The starting design was a nanobody set against a Bacillota phosphoenolpyruvate--glycerone phosphotransferase, possibly just one domain of that enzyme.

Target sequence: MIGLVIVSHSPKIAEGIVELCYEMVDEEIKIIPAGGTKDGRIGTDPIRIKEAIEKVYDEDGVGIIVDIGSSLMNAELAIELLEEKVRKKVIILDTPIVEGSISVAVQAYISNNMEDVLKAAEEARTTKKLQEQP

Starting nanobody: QVQLQESGGGLVQAGGSLRLSCAASGRTDSIHLMGWFRQAPGKEREFVAAVTWDDGTTYNADSVKGRFTISRDNAKNTVSLQMNSLKPEDTAVYYCAANVIDGVLGLSGMYWGQGTQVTVSS

This is the structural model for those sequences.
């Protein structure tokens, strides 16, 4: 089963997003937060992200979703620190962290197919919150 | 912020050894991880090795395991890369890099040296 890692500068944001994902899917899919520093402060830590990837790693792959700023760079560095067999199965999903994580989690759970997950991430990126009215 | 200066590059025959060094200056108290990347002509930059600043855990790319050893000297704010059993495919510009964790506003980041050329001849 494809696993997911939710990266935020705020450990509470990452944890809350995982909670929202599990309202839509069950624990057959592994979804874990990787937010904050080693001592629980605001920030991102590539070692904690690497460890989270290894915890959810499955031969089907791992998707990473990030928030703002340096979280992308630290996720990329975390990927570089992985063994090659794991690294080649990991992808960063370009999607909004809240709605994208939920959409991706549902898609991973339903189809277990990374191409479908990438499409769900892209769709979440372009979906507007405000509905246009004629 | 953080400035990085590499040294120790050069020309060496296959099977030989080189030792690269990188000195960090500036705001070095926020360094979390230091290491080396390399870029050969016409190829993407690739990870080589890194060491954590607080506990000394090391990470090596599969292509250099057993041949390259990264080490740190926190008192001098330096990292070194001992490169043994060098092969022509190790020819590249080697960049020192430092990862800094500062907080939410994107103040954390990667700092890069200017690079040092390593050339391995057959």
């Amino acid at each position: 089963m494809i696993g997911l890692v939710i990266v935020s500068h705020s450990p509470k944001i990452a944890e809350g997003i995982v909670e929202l994902c599990y309202e839509m899917v069950d624990e057959e899919i592994k979804i874990i937060p990787a937010g904050g520093t080693k001592d629980g402060r605001i920030g991102t830590d590539p070692i904690r992200i690497k460890e989270a990837i290894e915890k959810v790693y499955d031969e089907d792959g791992v998707g990473i979703i990030v928030d703002i700023g340096s979280s992308l760079m630290n996720a990329e560095l975390a990927i570089e620190l992985l063994e090659e067999k794991v690294r080649k199965k990991v992808i960063i999903l370009d999607t909004p962290i809240v709605e994208g994580s939920i959409s991706v989690a549902v898609q991973a759970y339903i189809s277990n197919n990374m191409e479908d997950v990438l499409k769900a991430a892209e769709e979440a990126r372009t979906t507007k919150k405000l509905q246009e009215q004629p | 912020q953080v400035q990085l200066q590499e040294s120790g590059g050069g020309l060496v025959q296959a099977g030989g050894s080189l030792r690269l060094s990188c000195a960090a200056s500036g705001r070095t108290d926020s360094i979390h991880l230091m290491g080396w990347f390399r870029q050969a002509p016409g190829k993407e930059r690739e990870f080589v090795a890194a060491v954590t600043w607080d506990d000394g855990t090391t990470y090596n790319a599969d292509s250099v395991k057993g041949r390259f050893t990264i080490s740190r000297d926190n008192a001098k704010n330096t990292v070194s890369l001992q490169m043994n059993s060098l092969k022509p495919e190790d020819t590249a510009v080697y960049y020192c890099a430092a990862n800094v964790i500062d907080g939410v506003l994107g103040l954390s980041g990667m700092y890069w040296g200017q690079g040092t050329q390593v050339t391995v001849s057959s």

Numbering runs sequentially along each chain, not by an antibody scheme. All structures and changes in binding were computed, and none was measured.

The nanobody sat across helices and neighboring loops of the target. From CDR1, His32 met target Asp45. In CDR2, Asp54 formed a salt bridge with target Lys38, while Thr52 and Tyr59 lay against target Ile47. CDR3 reached target Ser70, Met73, Asn74 and Leu77, and framework residues Phe47 and Asp62 met target Glu80, Leu81 and Glu84. Each step edited the parent, meaning the best design so far.

## Step 1: H32R and L105T

Binder His32 hydrogen-bonded to target Asp45 and rested against it and Pro46, while Leu105 in CDR3 had no steady contact. Carrying H32R and L105T, the binder showed improved predicted binding and became the parent.

Arg32 formed a salt bridge with Asp45 and leaned on target Ile47, though it also came near the like charge of Lys38. Thr105 grazed target Ile42, and binder Asp62 settled against target Glu84. The charge pair was a plausible source of the gain, but neither edit was made alone.

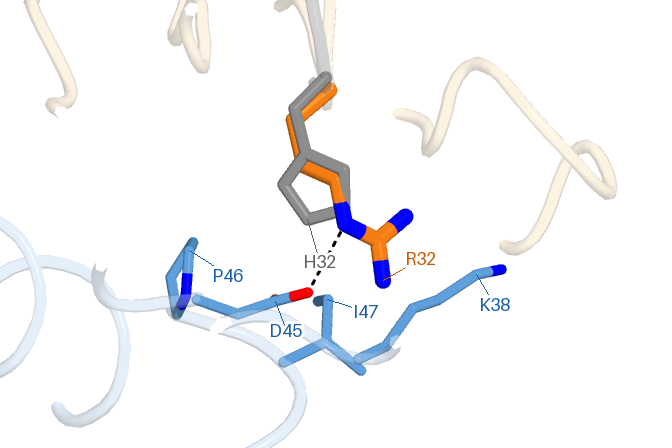
H32R, with the old side chain in gray, the new one in orange, and target Lys38, Asp45, Pro46 and Ile47 in blue. The close-ups each come from a single predicted structure, whose polar contacts are dashed; the text counts only contacts that most of the models share.

## Step 2: S108F

Binder Ser108, in CDR3, hydrogen-bonded to target Asn74 and, through its backbone, to Ser70. The computed verdict on S108F was greatly reduced binding, and the parent stayed.

The variant could not be placed reliably. Phenylalanine has no hydroxyl and was probably too bulky for this polar spot.

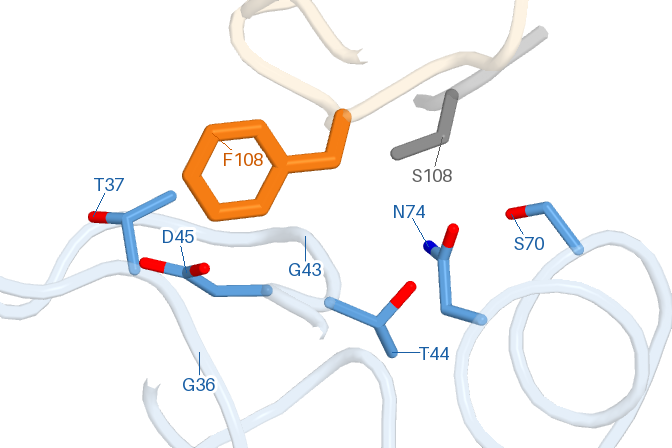
S108F near target Thr37, Thr44, Asp45, Ser70 and Asn74.

## Step 3: Y59F

Consider Y59F, at a CDR2 tyrosine that lay against target Ile47, Lys50 and Leu81. It left predicted binding about where it was and was not kept.

Phe59 made the same contacts, suggesting that the hydroxyl added little to the ring's packing.

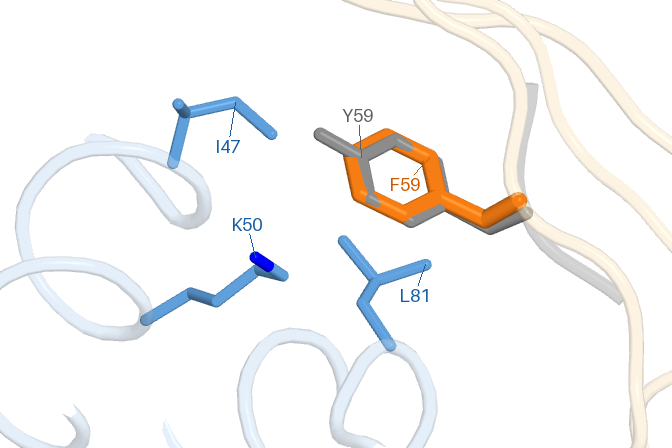
Y59F beside target Ile47, Lys50 and Leu81.

## Step 4: I101Q

Binder Ile101, in CDR3, rested against target Asp45. Our calculations indicated that I101Q favored complex formation, and the edit was carried forward.

Gln101 lay against target Thr37 instead. An amide likely suited this polar loop better than a hydrocarbon side chain pressed against a carboxylate.

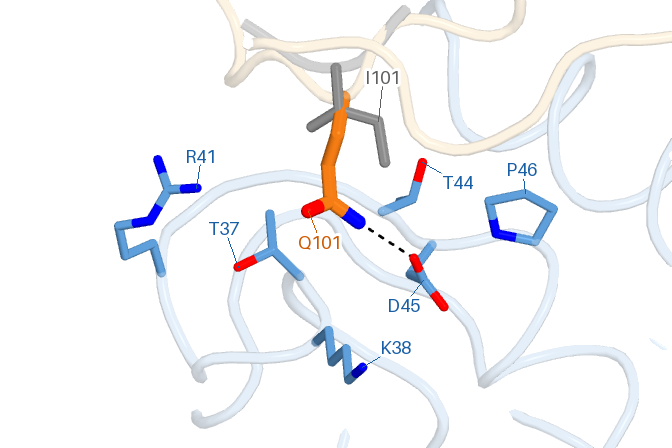
I101Q among target Thr37, Lys38, Thr44 and Asp45.

## Step 5: G109S

Gly109, in CDR3, only brushed target Met73. When G109S was introduced, the prediction was tighter binding, and this variant became the parent.

Ser109 touched Met73 just as lightly, but neighboring Ser108 regained its backbone hydrogen bond to target Ser70, a bond that came and went between models. Replacing a flexible glycine may have steadied the loop.

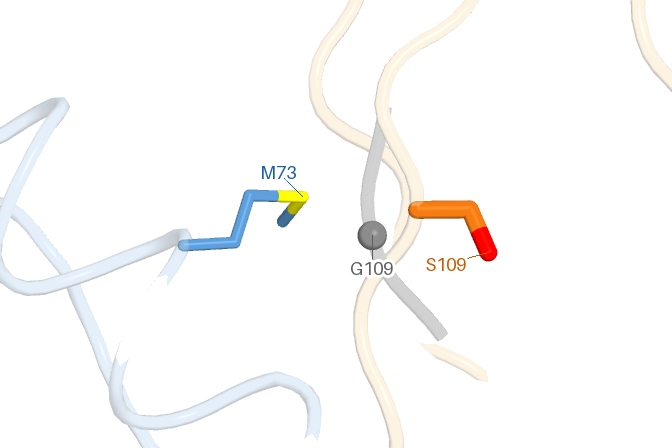
G109S next to target Met73.

## Step 6: Y59A

Binder Tyr59 still covered target Ile47, Lys50 and Leu81. With Y59A, the binder was severely impaired in predicted binding relative to the parent, which was retained.

No dependable pose emerged. Since phenylalanine had been tolerated, losing the ring was the likely cause, as a methyl group cannot span that patch.

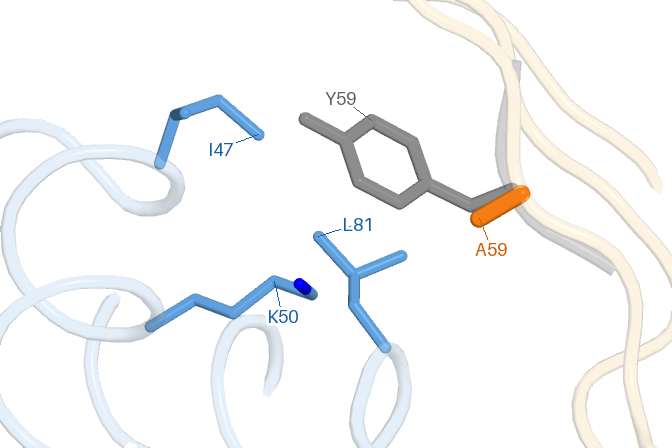
Y59A laid onto the parent's pose, with target Ile47, Lys50 and Leu81.

## Step 7: A50P

Binder Ala50, in CDR2, made only glancing contact with target Leu81. The modelled verdict on A50P was much weaker binding, and it was dropped.

Pro50 sat more fully against Leu81 and binder Leu33 reached target Pro46, but binder Asp62 lost its hydrogen bond to the backbone of target Glu84. Proline, rigid and lacking a backbone NH, may have distorted its strand at a cost the added packing could not repay.

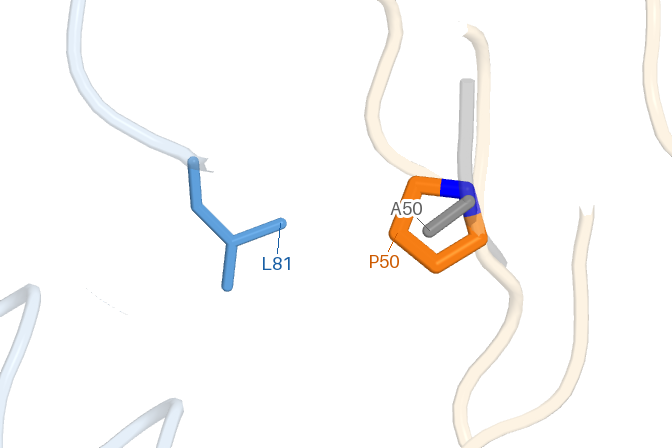
A50P beside target Leu81.

## Step 8: S109R

Next came S109R, at the binder serine that skimmed target Met73. It sharply worsened predicted binding and was set aside.

Arg109 also just skimmed Met73, so the contacts did not explain the loss. A long, charged side chain may have been hard to accommodate in this loop.

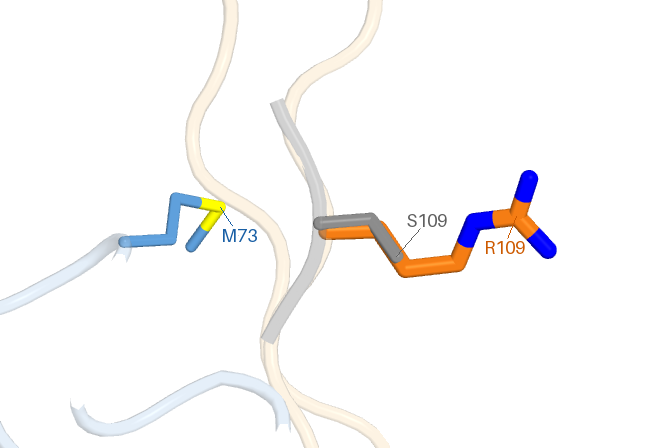
S109R next to target Met73.

## Step 9: R32K

Binder Arg32 held a salt bridge to target Asp45. Our calculations indicated that R32K strongly disfavored complex formation, so arginine stayed.

Lys32 kept the salt bridge, leaving no obvious lost contact to blame. Positive charge alone seemed insufficient, perhaps because arginine's flat guanidinium offers a carboxylate better hydrogen-bonding geometry.

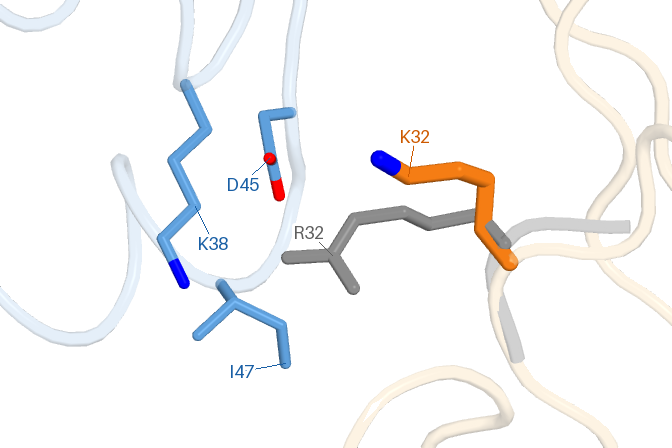
R32K with target Lys38, Asp45 and Ile47.

## Step 10: R32Y and S108N

Binder Arg32 paired with target Asp45, and Ser108 hydrogen-bonded to target Ser70 and Asn74. Introducing R32Y and S108N together gave far looser predicted binding, and neither was kept.

The model found no trustworthy placement. The pair removed a charge and enlarged a small polar residue, and this step could not divide the blame.

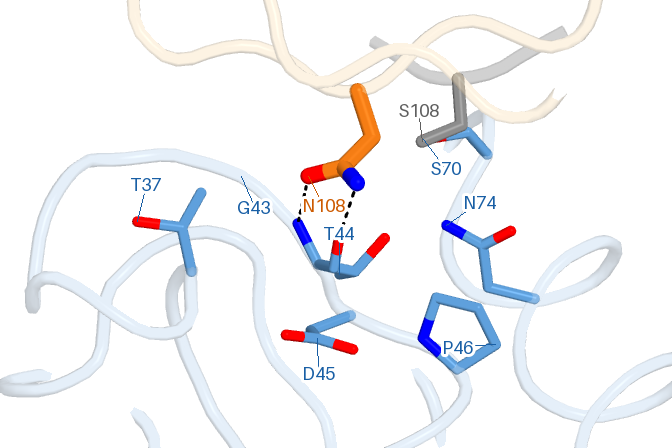
S108N near target Thr44, Asp45, Ser70 and Asn74.

## Step 11: S109A

Binder Ser109 lay at the fringe of target Met73. Carrying S109A, the binder was essentially unchanged in predicted binding, and the parent kept its serine.

Ala109 made the same faint contact, so the hydroxyl appeared dispensable. With glycine and arginine both faring worse, the position seemed to prefer a small side chain.

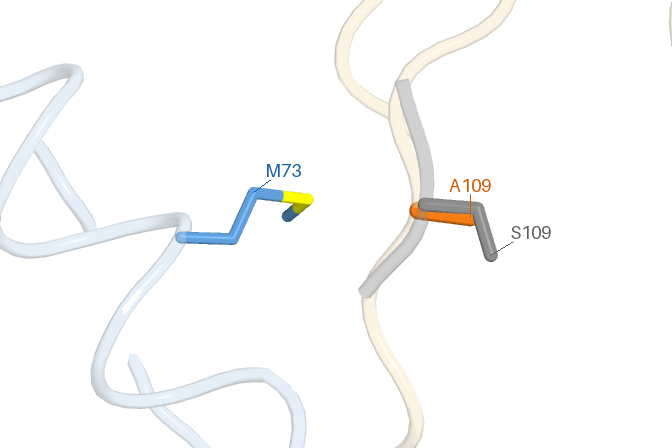
S109A next to target Met73.

## Step 12: N99S

Asn99, in CDR3, hydrogen-bonded to target Asn74 and lay against Leu77. The computed verdict on N99S was a large loss of binding, and the edit was discarded.

The variant's position on the target was uncertain. Serine, though polar, was probably too short to serve both partners.

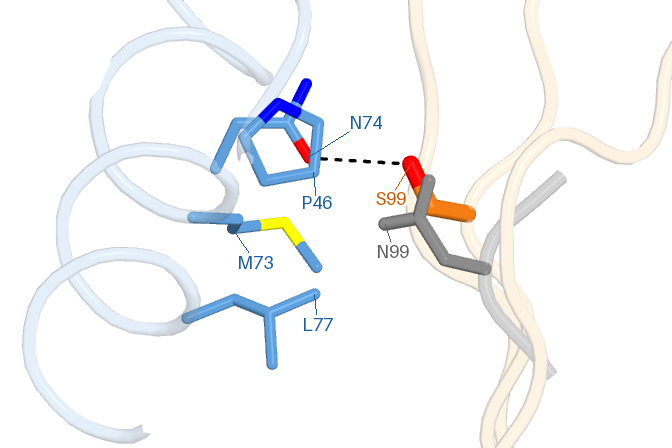
N99S among target Pro46, Met73, Asn74 and Leu77.

## Step 13: G106R

Consider G106R, at a CDR3 glycine that lightly touched target His9, Ile42, Gly43 and Thr44. It made predicted binding much worse, and the parent stood.

No convincing pose was found. Glycine probably let the loop pass close to the target, where arginine would lack room.

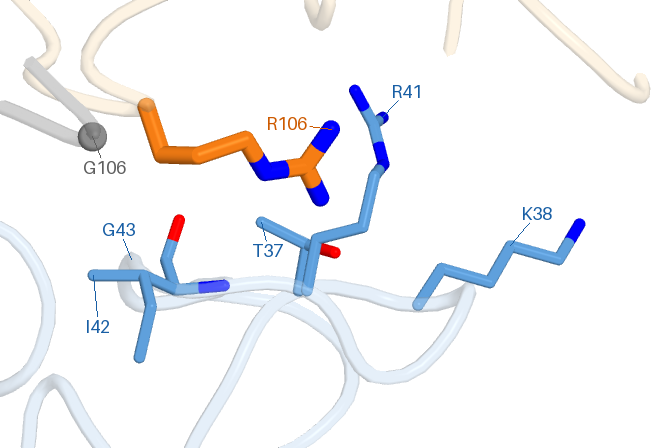
G106R laid onto the parent's pose, with target Thr37, Lys38, Arg41, Ile42 and Gly43.

## Step 14: R32Y

Here R32Y alone replaced the binder arginine paired with target Asp45. Our calculations indicated that it strongly disfavored complex formation, and it was not adopted.

Tyr32 hydrogen-bonded to Asp45 and lay against it and target Pro46 and Ile47, which apparently could not replace arginine's charged grip. This edit could thus have accounted for the loss in step 10, leaving the effect of S108N unknown.

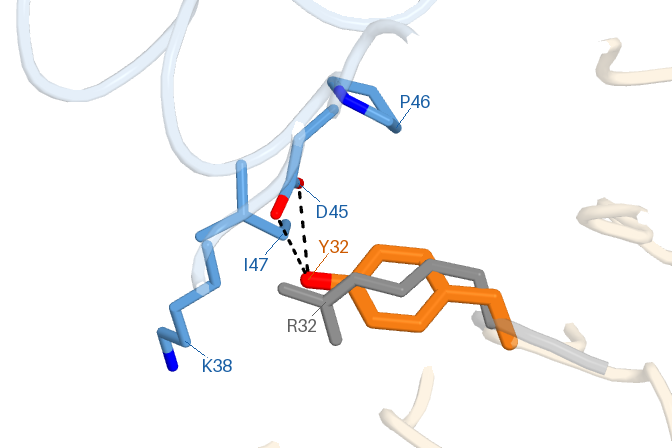
R32Y with target Lys38, Asp45, Pro46 and Ile47.

## Step 15: Y59I

Binder Tyr59 spanned target Ile47, Lys50 and Leu81. On introducing Y59I, we saw far looser predicted binding, and tyrosine remained.

The variant could not be positioned with confidence. Read alongside phenylalanine and alanine, this suggested that the patch needed a broad aromatic ring, which a branched aliphatic side chain could not mimic.

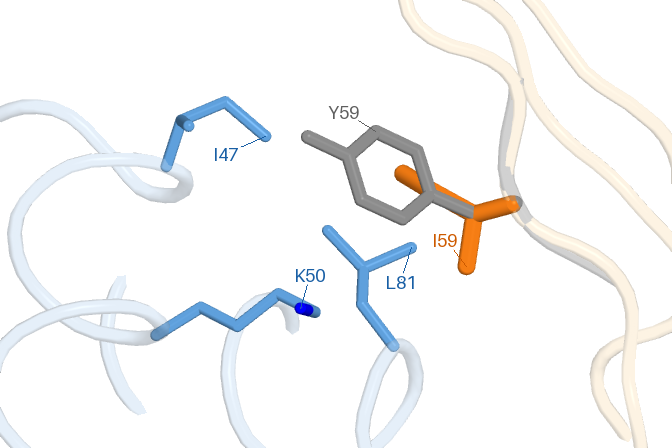
Y59I laid onto the parent's pose, with target Ile47, Lys50 and Leu81.

## The final design

The best design came from step 5 and carried H32R, I101Q, L105T and G109S. Its predicted binding was far better than that of the starting design.

Final nanobody: QVQLQESGGGLVQAGGSLRLSCAASGRTDSIRLMGWFRQAPGKEREFVAAVTWDDGTTYNADSVKGRFTISRDNAKNTVSLQMNSLKPEDTAVYYCAANVQDGVTGLSSMYWGQGTQVTVSS

In its confidently modelled interface, binder Gln101 hydrogen-bonded to the backbone of target Thr44, Asp55 joined Asp54 in pairing with target Lys38, and Leu33 and Met110 lay against target Leu77.

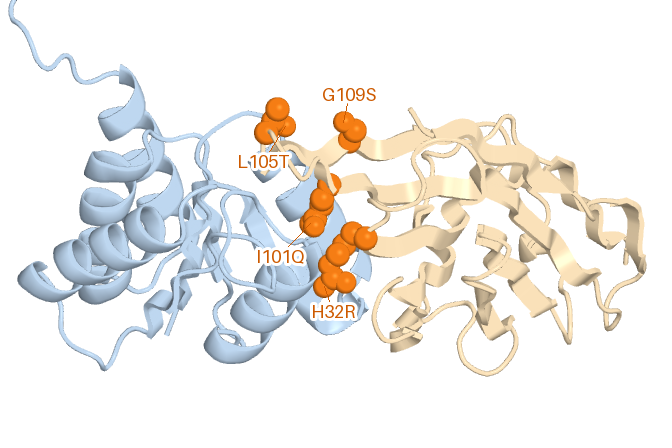
The whole final complex, with the target in pale blue, the binder in pale orange, and side chains that differ from the start as orange spheres.

## What the target wanted

The predictions favored arginine at binder position 32, facing target Asp45, and an aromatic ring at 59, over target Ile47, Lys50 and Leu81. In CDR3 they favored asparagine at 99 and serine at 108 for bonding to target Asn74, glutamine over isoleucine at 101, glycine at 106, and serine or alanine at 109. The binder's aspartates at 54 and 55 and its framework contacts at 47 and 62 also took part in the interface, but were never varied.

The predictions argued against lysine or tyrosine at 32, losing the ring at 59, proline at 50, shortening Asn99, and bulky side chains at 106, 108 or 109.